A nanobody interface on a myxococcal FAD/FMN-containing dehydrogenase

The surface that the binder covers on this FAD/FMN-containing dehydrogenase from Myxococcia is formed by helical segments and a short loop, and it presents a mixture of nonpolar and charged side chains. The binder is a nanobody of 118 residues, whose three variable loops are called CDR1, CDR2 and CDR3.

The target sequence, which may be one domain of the enzyme, is: MRWILLAAGPALLVALAAGGEPLAIGDRLEPVGLEDQHGESHTIDTAVKRLLFSRDMDGGDVLKEAVADQTGESLGALGAVYVADIHEMPGLVARLFAIPAMRKRAYPVLLDRDGTATANLPDEEGKATILVLDGLVLKEAHHLATVEAVRAQLGLAAREAD

The starting nanobody is: EVQLQESGGGLVQAGGSLRLSCAASGSISSINLMGWYRQAPGKQREVVAVIRRGGYTNYVDSVKGRFTISRDNAKNTVYLQMNSLKPEDTAVYYCNVQYGKNDESQEWGKGTLVTVSS

This is the structural model for those sequences.
Amino acid sequence: MRWILLAAGPALLVALAAGGEPLAIGDRLEPVGLEDQHGESHTIDTAVKRLLFSRDMDGGDVLKEAVADQTGESLGALGAVYVADIHEMPGLVARLFAIPAMRKRAYPVLLDRDGTATANLPDEEGKATILVLDGLVLKEAHHLATVEAVRAQLGLAAREAD
Amino acid sequence: EVQLQESGGGLVQAGGSLRLSCAASGSISSINLMGWYRQAPGKQREVVAVIRRGGYTNYVDSVKGRFTISRDNAKNTVYLQMNSLKPEDTAVYYCNVQYGKNDESQEWGKGTLVTVSS
Repeated sequence: MRWILLAAGPALLVALAAGGEPLAIGDRLEPVGLEDQHGESHTIDTAVKRLLFSRDMDGGDVLKEAVADQTGESLGALGAVYVADIHEMPGLVARLFAIPAMRKRAYPVLLDRDGTATANLPDEEGKATILVLDGLVLKEAHHLATVEAVRAQLGLAAREAD
Repeated sequence: EVQLQESGGGLVQAGGSLRLSCAASGSISSINLMGWYRQAPGKQREVVAVIRRGGYTNYVDSVKGRFTISRDNAKNTVYLQMNSLKPEDTAVYYCNVQYGKNDESQEWGKGTLVTVSS
């Protein structure tokens, strides 16, 4: 007797990875390792509850301002990790200007320099993104245009406008 | 290949102004990043200012508020307006352009001397 293995075929679906469809609510992120602006390695794993994400300058500016009063410890207490996709930034600009400026922040910024690790993260042009995770399963995706909206989503006090 | 034509260097009193320009020509499809660098005697070449095709600019801290970089994409020309010049700005100024896939190609100008007397 011989069984026909209908291999359920390894996902030829394939991890259409780097250009594929954005993750949807209920999908699971794969764990990913990235270096921060200091060259320190971090892993986005099941301990992460919130992913703060930007793919462009405007979204990055909103996130930066919204968490300007935070530290690595205080973001960690929120279960939050900050990730920036900087693949469209010329390497010289990143090396000489952007990364040195990020080193002045009191928290890690995980850097996706080639755009592959974050390619499937949903975002909206010009907005900050907060992804709410549970065991790496995407529960909520928030695309936010203001510092106040980001802070409210994180449970932080409103910042004084100056 | 890309050729660069720099102009605008010279001798100026402290507090004065100069405007550098650099025109790129040759076989280019597009230039993604243009910039100015300088090298003082006995020092390493350092970045002064860069400008991306989309108009985003970056400056080294020592020139912020005094220098302005701009570009004309139709002419592939980059400019550096240097105001409130100081003796420590004395250097040979070099134009650089980066182009091609992932900005892996680059070209340097021959340099133009800027001397700021006190």

At the outset, binder L33 lies against target L92 and V93, binder R52 against target P90 and V93, binder Y56 against target M57, and binder N58 against target F97. The nanobody framework adds Y37, which meets target L92, and V47, which meets target L96 and F97. All structures and binding effects described here are computed estimates that await experimental testing. Each mutant carries one or more replacements in the binder, and is made from and compared with the running best, initially the starting nanobody.

The first mutant carries N58→F, at a CDR2 asparagine that rests on target F97. Predicted affinity decreases relative to the running best. The mutant cannot be placed reliably on the target, so its contacts do not explain why an aromatic ring is unhelpful in this setting.

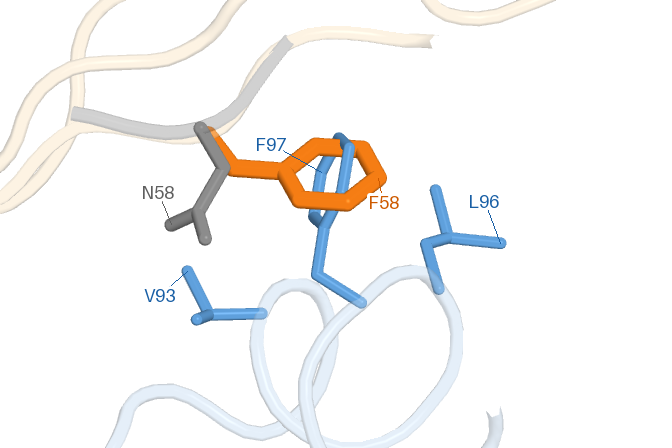
N58→F is overlaid on the earlier pose beside target V93, L96 and F97, with the old side chain gray, the new one orange and target residues blue. These views use one predicted model apiece and draw its polar contacts as dashes; some don't hold up in repeat predictions, and the text doesn't count them.

If we introduce V50→I/Y59→L/Q98→L, we alter three marginal contacts: V50 grazes target L92, V93 and F97, Y59 grazes target F97, and Q98 grazes target L92. What we see is looser predicted binding. No dependable arrangement of the complex emerges, and the loss cannot be assigned to any one replacement.

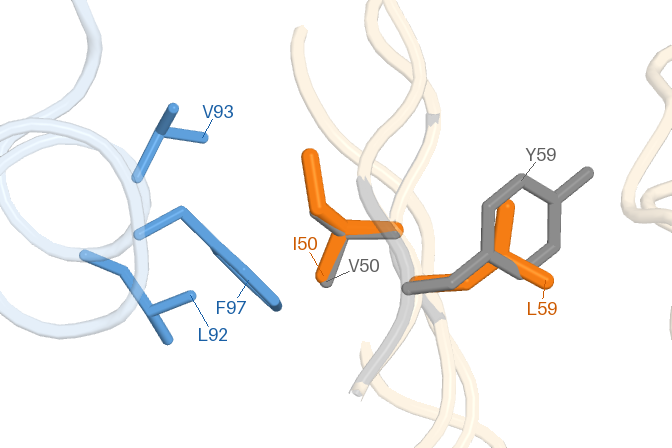
V50→I and Y59→L are overlaid on the earlier pose near target L92, V93 and F97.

A change is made to the binder, R52→F, where the arginine lies against target P90 and V93. The predicted outcome for binding is a decline. The new contacts are uncertain, although a rigid ring may fit this space less easily than a flexible chain.

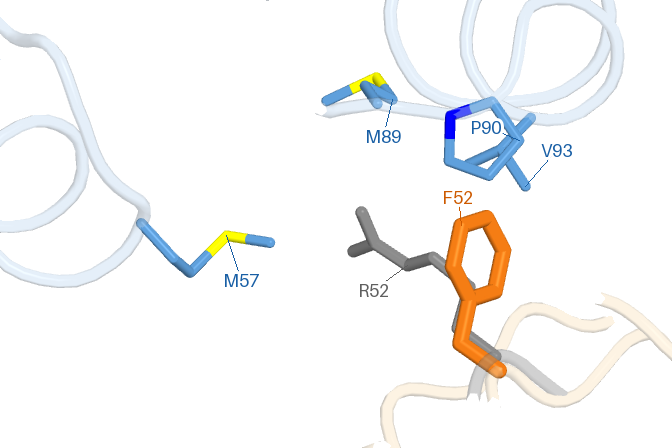
R52→F is overlaid on the earlier pose among target M57, M89, P90 and V93.

It is N32→I that is evaluated next, at a CDR1 position with no stable target contact, and the mutant is predicted to bind more tightly than the running best. The isoleucine settles against target P90. Contacts also appear in CDR3: binder K101 hydrogen-bonds to the backbone of target H87 and makes a backbone-to-backbone hydrogen bond with target G91, while binder D103 forms a salt bridge with target R95. A nonpolar contact with the proline ring plausibly helps seat the neighbouring loop. N32→I is carried forward.

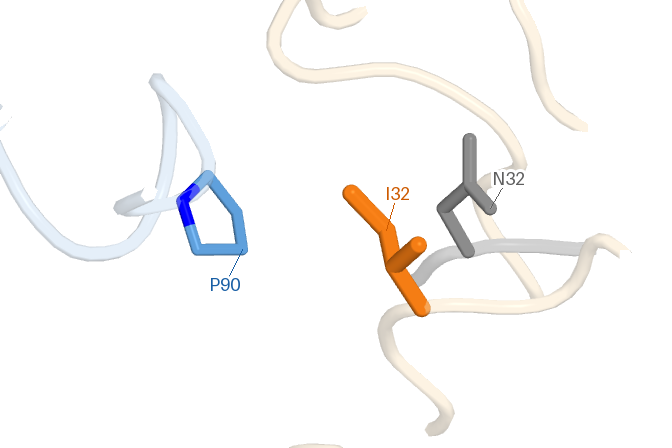
N32→I is shown beside target P90.

The replacement N58→F is now made on this new background, where the asparagine still rests on target F97. Predicted affinity falls sharply relative to the running best. The binding geometry is unresolved and offers no explanation.

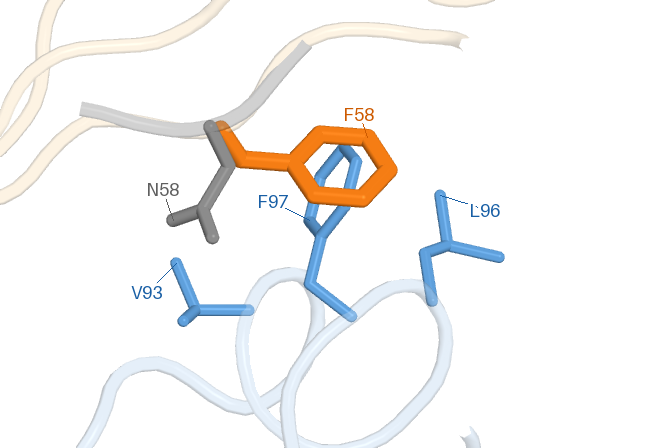
N58→F is superimposed on the earlier pose near target V93, L96 and F97.

If we introduce V50→P/Y56→R/D103→K, replacing residues that respectively touch target F97, touch target M57 and pair with target R95, we see much looser predicted binding. No trustworthy model of the complex results. Lysine could be repelled by target R95 and proline could distort the binder's strand, but the individual effects are not separated.

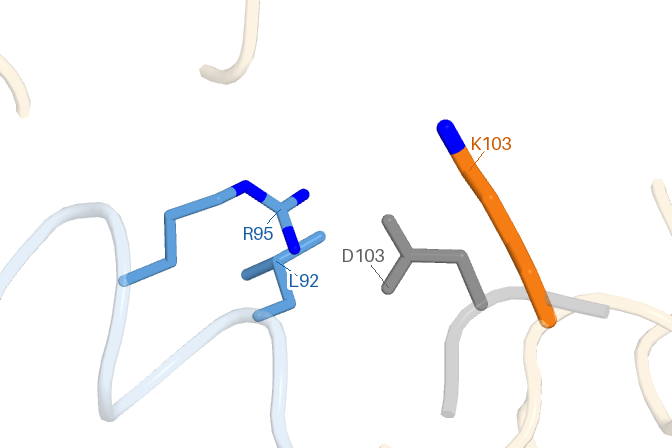
D103→K is superimposed on the earlier pose near target L92 and R95.

Another change, N58→V, is made at the asparagine that contacts target F97. The computed outcome for binding is a steep decline, and the mutant has no well-defined position on the target. Together with the phenylalanine mutants, this suggests that making position 58 nonpolar is not sufficient by itself.

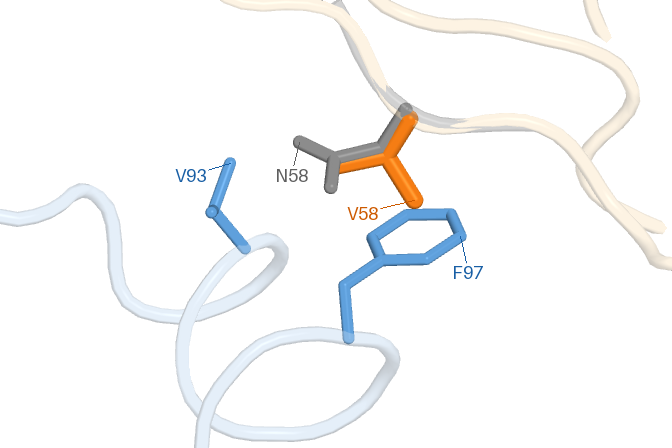
N58→V is overlaid on the earlier pose beside target V93 and F97.

It is L33→Y that is evaluated here, at the CDR1 leucine lying against target L92 and V93. The result is predicted to be a far looser binder than the running best. Its placement is uncertain, but tyrosine may be too large for the space that leucine occupies.

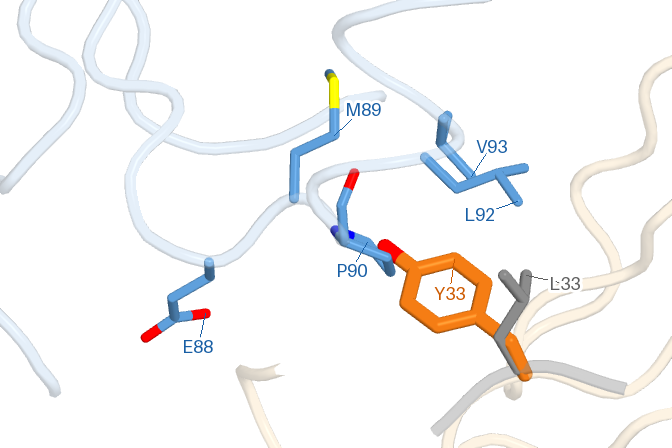
L33→Y is overlaid on the earlier pose among target E88, M89, P90, L92 and V93.

The mutant Y56→F removes the hydroxyl from a CDR2 tyrosine that leans on target M57. Predicted affinity decreases relative to the running best. The phenylalanine keeps no lasting contact with the target, which suggests that a polar tip helps hold this side chain in place near the acidic target D58.

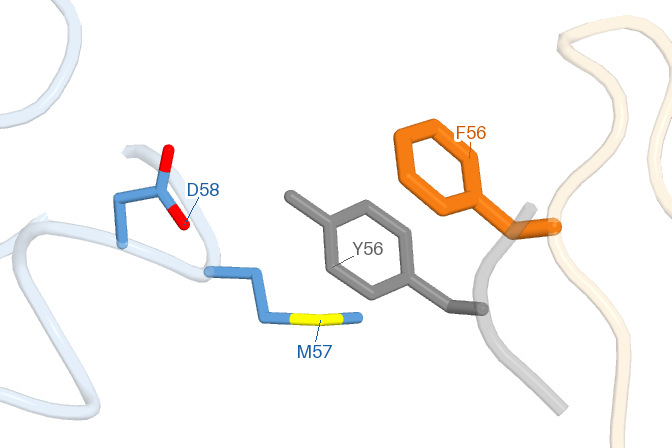
Y56→F is shown with target M57 and D58.

If we introduce Y59→W, at a residue that only brushes target F97, we see looser predicted binding. The contacts of the tryptophan cannot be established, though extra bulk may be poorly accommodated at this edge of the interface.

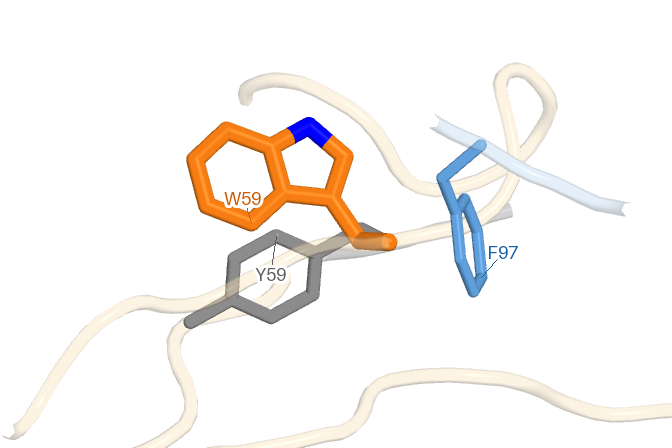
Y59→W is shown beside target F97.

The change L33→I exchanges the leucine against target L92 and V93 for its isomer. The predicted outcome for binding is a large decline, with no reliable bound arrangement. Because size and hydrophobicity are nearly unchanged, the likely cause is shape, since isoleucine branches closer to the backbone.

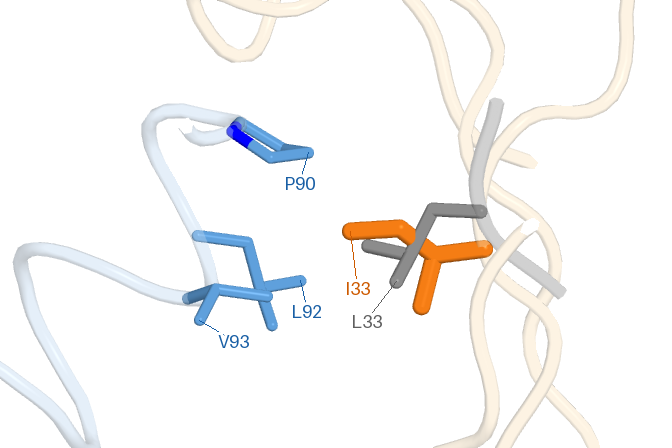
L33→I is shown with target P90, L92 and V93.

Next under evaluation is K101→V, at the CDR3 lysine that hydrogen-bonds to the backbone of target H87 and G91. The mutant is predicted to be a tighter binder than the running best. Valine gives up the bond to target H87, keeps the main-chain bond to target G91, and fits against target E88, M89 and P90, while binder L33 loses contact with target L92. A compact side chain lying close along the target loop apparently outweighs these losses. K101→V is carried forward.

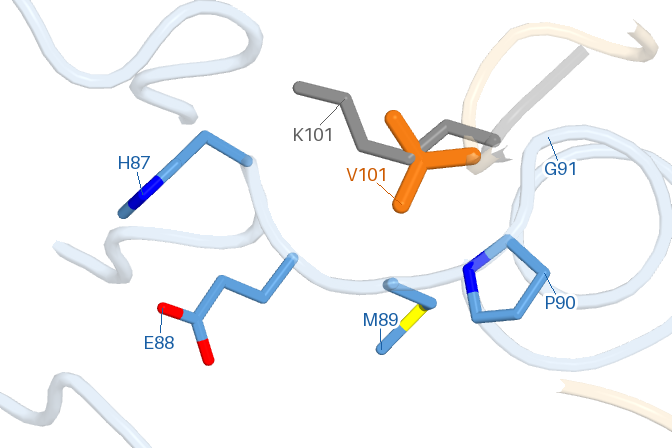
K101→V is shown with target H87, E88, M89, P90 and G91.

The mutant S30→G/Y59→S/G100→S alters the tyrosine that brushes target F97 and two residues with no persistent target contact. Predicted affinity increases relative to the running best. Binder S59 still only brushes that ring, and G30 and S100 remain unengaged, but in the framework V60 takes over from V47 as a partner of target F97. A small shift in seating or loop shape is possible, although the contacts do not identify the responsible replacement. All three are retained.

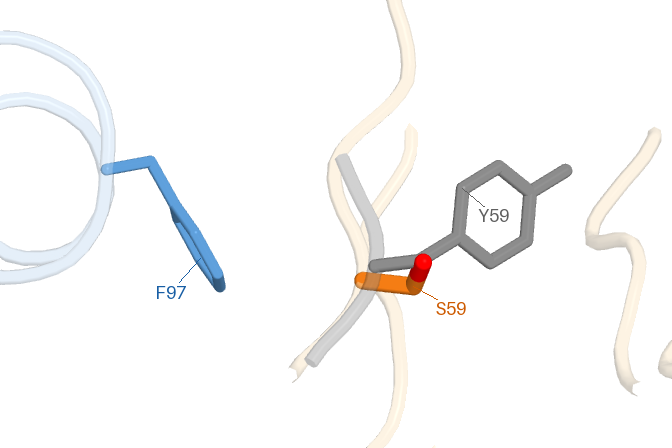
Y59→S is shown beside target F97.

At this stage binder R52 lies against target M89, P90 and V93, and binder Y56 touches target M57 and hydrogen-bonds to target D58. Binder D103 pairs with target R95 and hydrogen-bonds to the backbone of target L92. If we introduce R52→K/Y56→H/D103→S, we see much looser predicted binding. The complex is poorly defined, and removal of the salt bridge is only one of several possible causes.

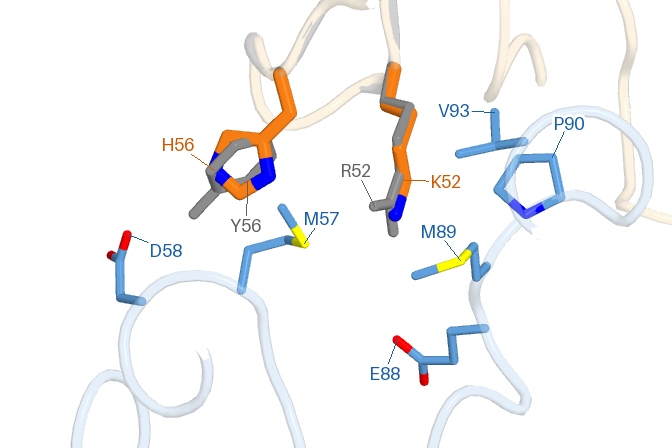
R52→K and Y56→H are overlaid on the earlier pose near target M57, D58, E88, M89, P90 and V93.

A triple change, L33→P/R52→D/N58→I, is made where the leucine meets target P90 and V93, the arginine meets those residues and target M89, and the asparagine meets target F97. The predicted outcome for binding is a severe decline. No new contacts can be assigned. Proline may disturb the CDR1 backbone, and aspartate may be costly to bury against a largely nonpolar surface.

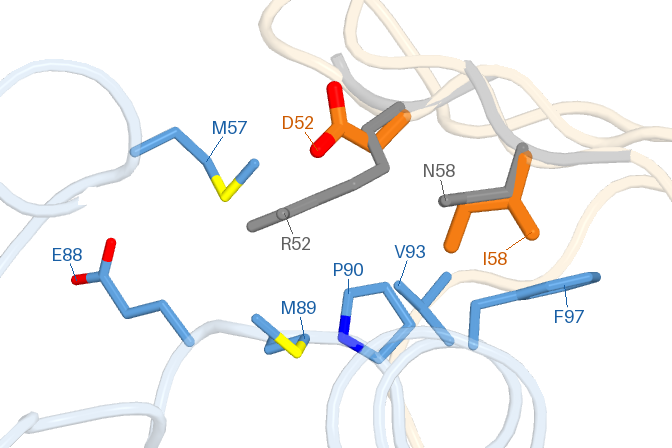
R52→D and N58→I are overlaid on the earlier pose near target M57, E88, M89, P90, V93 and F97.

It is R52→L/Y56→R/N58→F that is now evaluated, replacing the arginine on target M89, P90 and V93, the tyrosine on target M57 and D58, and the asparagine on target F97. The result is predicted to bind more tightly than the running best, and all three replacements are kept. Binder L52 and R56 both lie against target M57, and the new arginine forms salt bridges with target D58 and D61. Binder F58 covers target V93 and F97. Elsewhere, binder L33 loses target V93 and binder Y37 loses target L92.

Since N58→F alone lowers predicted affinity on two earlier backgrounds, and Y56→R appears in an earlier unfavorable combination, context evidently matters. One reading is that the smaller leucine frees room at target V93 for the phenylalanine, while the arginine anchors CDR2 to the acidic pair. No mutant isolates these contributions.

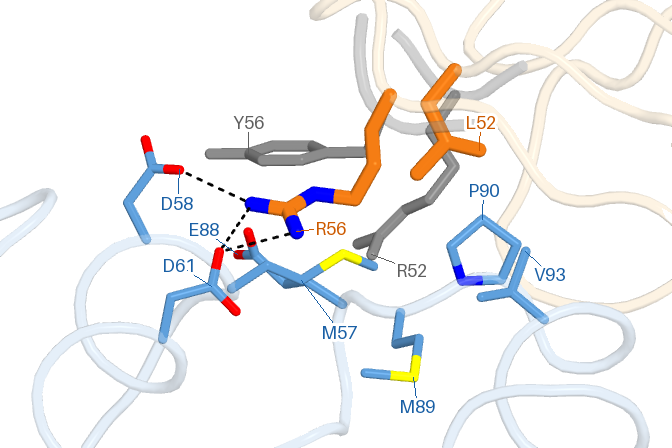
R52→L and Y56→R are shown with target M57, D58, D61, E88, M89, P90 and V93.

The mutant I32→G/V50→E/S59→H replaces a valine that now rests on target L92, along with an isoleucine and a serine that lightly touch target P90 and F97, respectively. Predicted affinity drops greatly relative to the running best. The bound geometry is uncertain, but a charge placed against a nonpolar helix face is a plausible cost, as is added flexibility in CDR1.

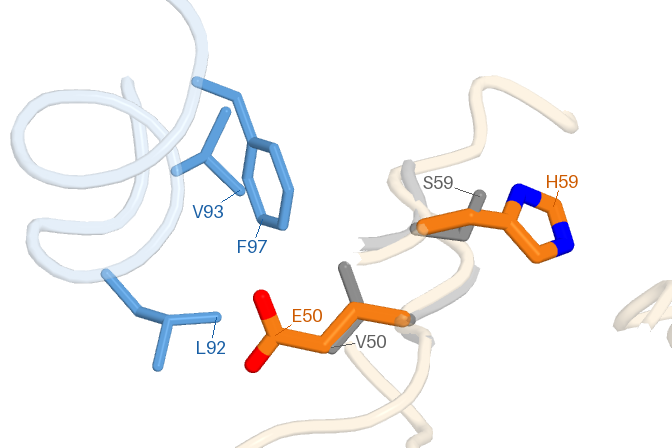
V50→E and S59→H are superimposed on the earlier pose near target L92, V93 and F97.

If we introduce L52→F/R56→N/F58→R, we replace both residues on target M57, one of them also paired with target D58 and D61, and the ring on target V93 and F97. What we see is far looser predicted binding. No reliable complex is obtained, though loss of the salt bridges, a charge on the nonpolar patch and a ring at position 52 could each contribute.

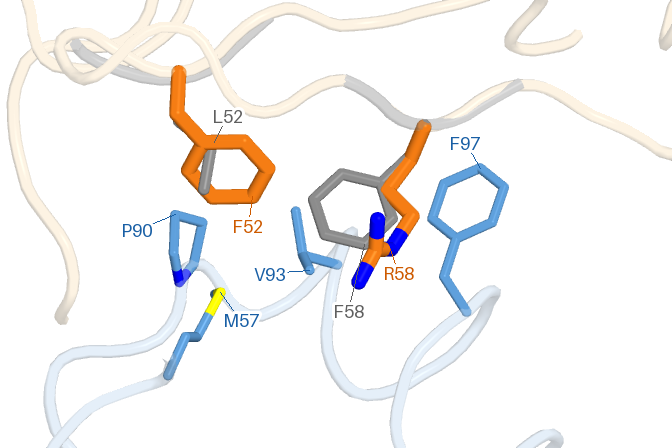
F58→R and L52→F are superimposed on the earlier pose near target M57, P90, V93 and F97.

The best design overall therefore carries S30→G/N32→I/R52→L/Y56→R/N58→F/Y59→S/G100→S/K101→V. It is predicted to bind far better than the starting nanobody, and its interface is modelled with confidence.

Its sequence is: EVQLQESGGGLVQAGGSLRLSCAASGSISGIILMGWYRQAPGKQREVVAVILRGGRTFSVDSVKGRFTISRDNAKNTVYLQMNSLKPEDTAVYYCNVQYSVNDESQEWGKGTLVTVSS

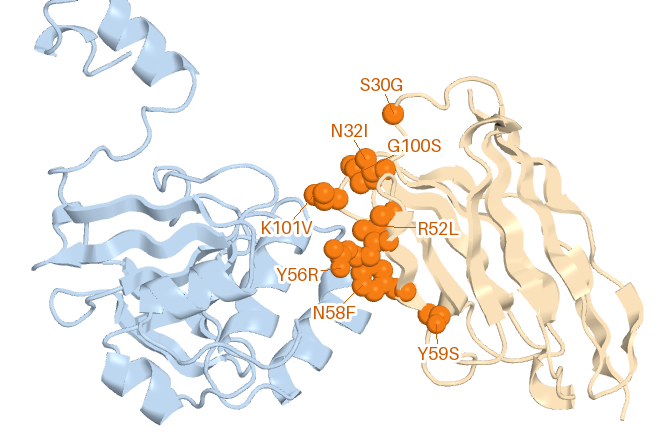
The final complex is shown with the target pale blue, the binder pale orange and the side chains that differ from the start as orange spheres.

The predictions favor a binder that covers the target's nonpolar stretch from M89 to F97 with well-fitted hydrophobic side chains and answers the flanking charges. Along the target loop around P90, they favor binder L33, a nonpolar residue such as isoleucine at 32, and a compact valine at 101 whose backbone bonds to target G91. On the adjoining helix, binder V47 and V50 cover target L92, binder F58 covers target V93 and F97, and binder V60 also meets target F97. At the flanks, binder D103 pairs with target R95, and binder R56 pairs with target D58 and D61 while sharing target M57 with binder L52.

Binder L52, R56 and F58 are best treated as a set, since nonpolar replacements at 58 alone are disfavored. The predictions also argue against tyrosine or isoleucine at 33, phenylalanine at 52 or 56, and tryptophan at 59. With less certainty, because the evidence comes from combined replacements, they discourage prolines at 33 or 50, charges at 50 or 58, and loss of the acidic side chain at 103.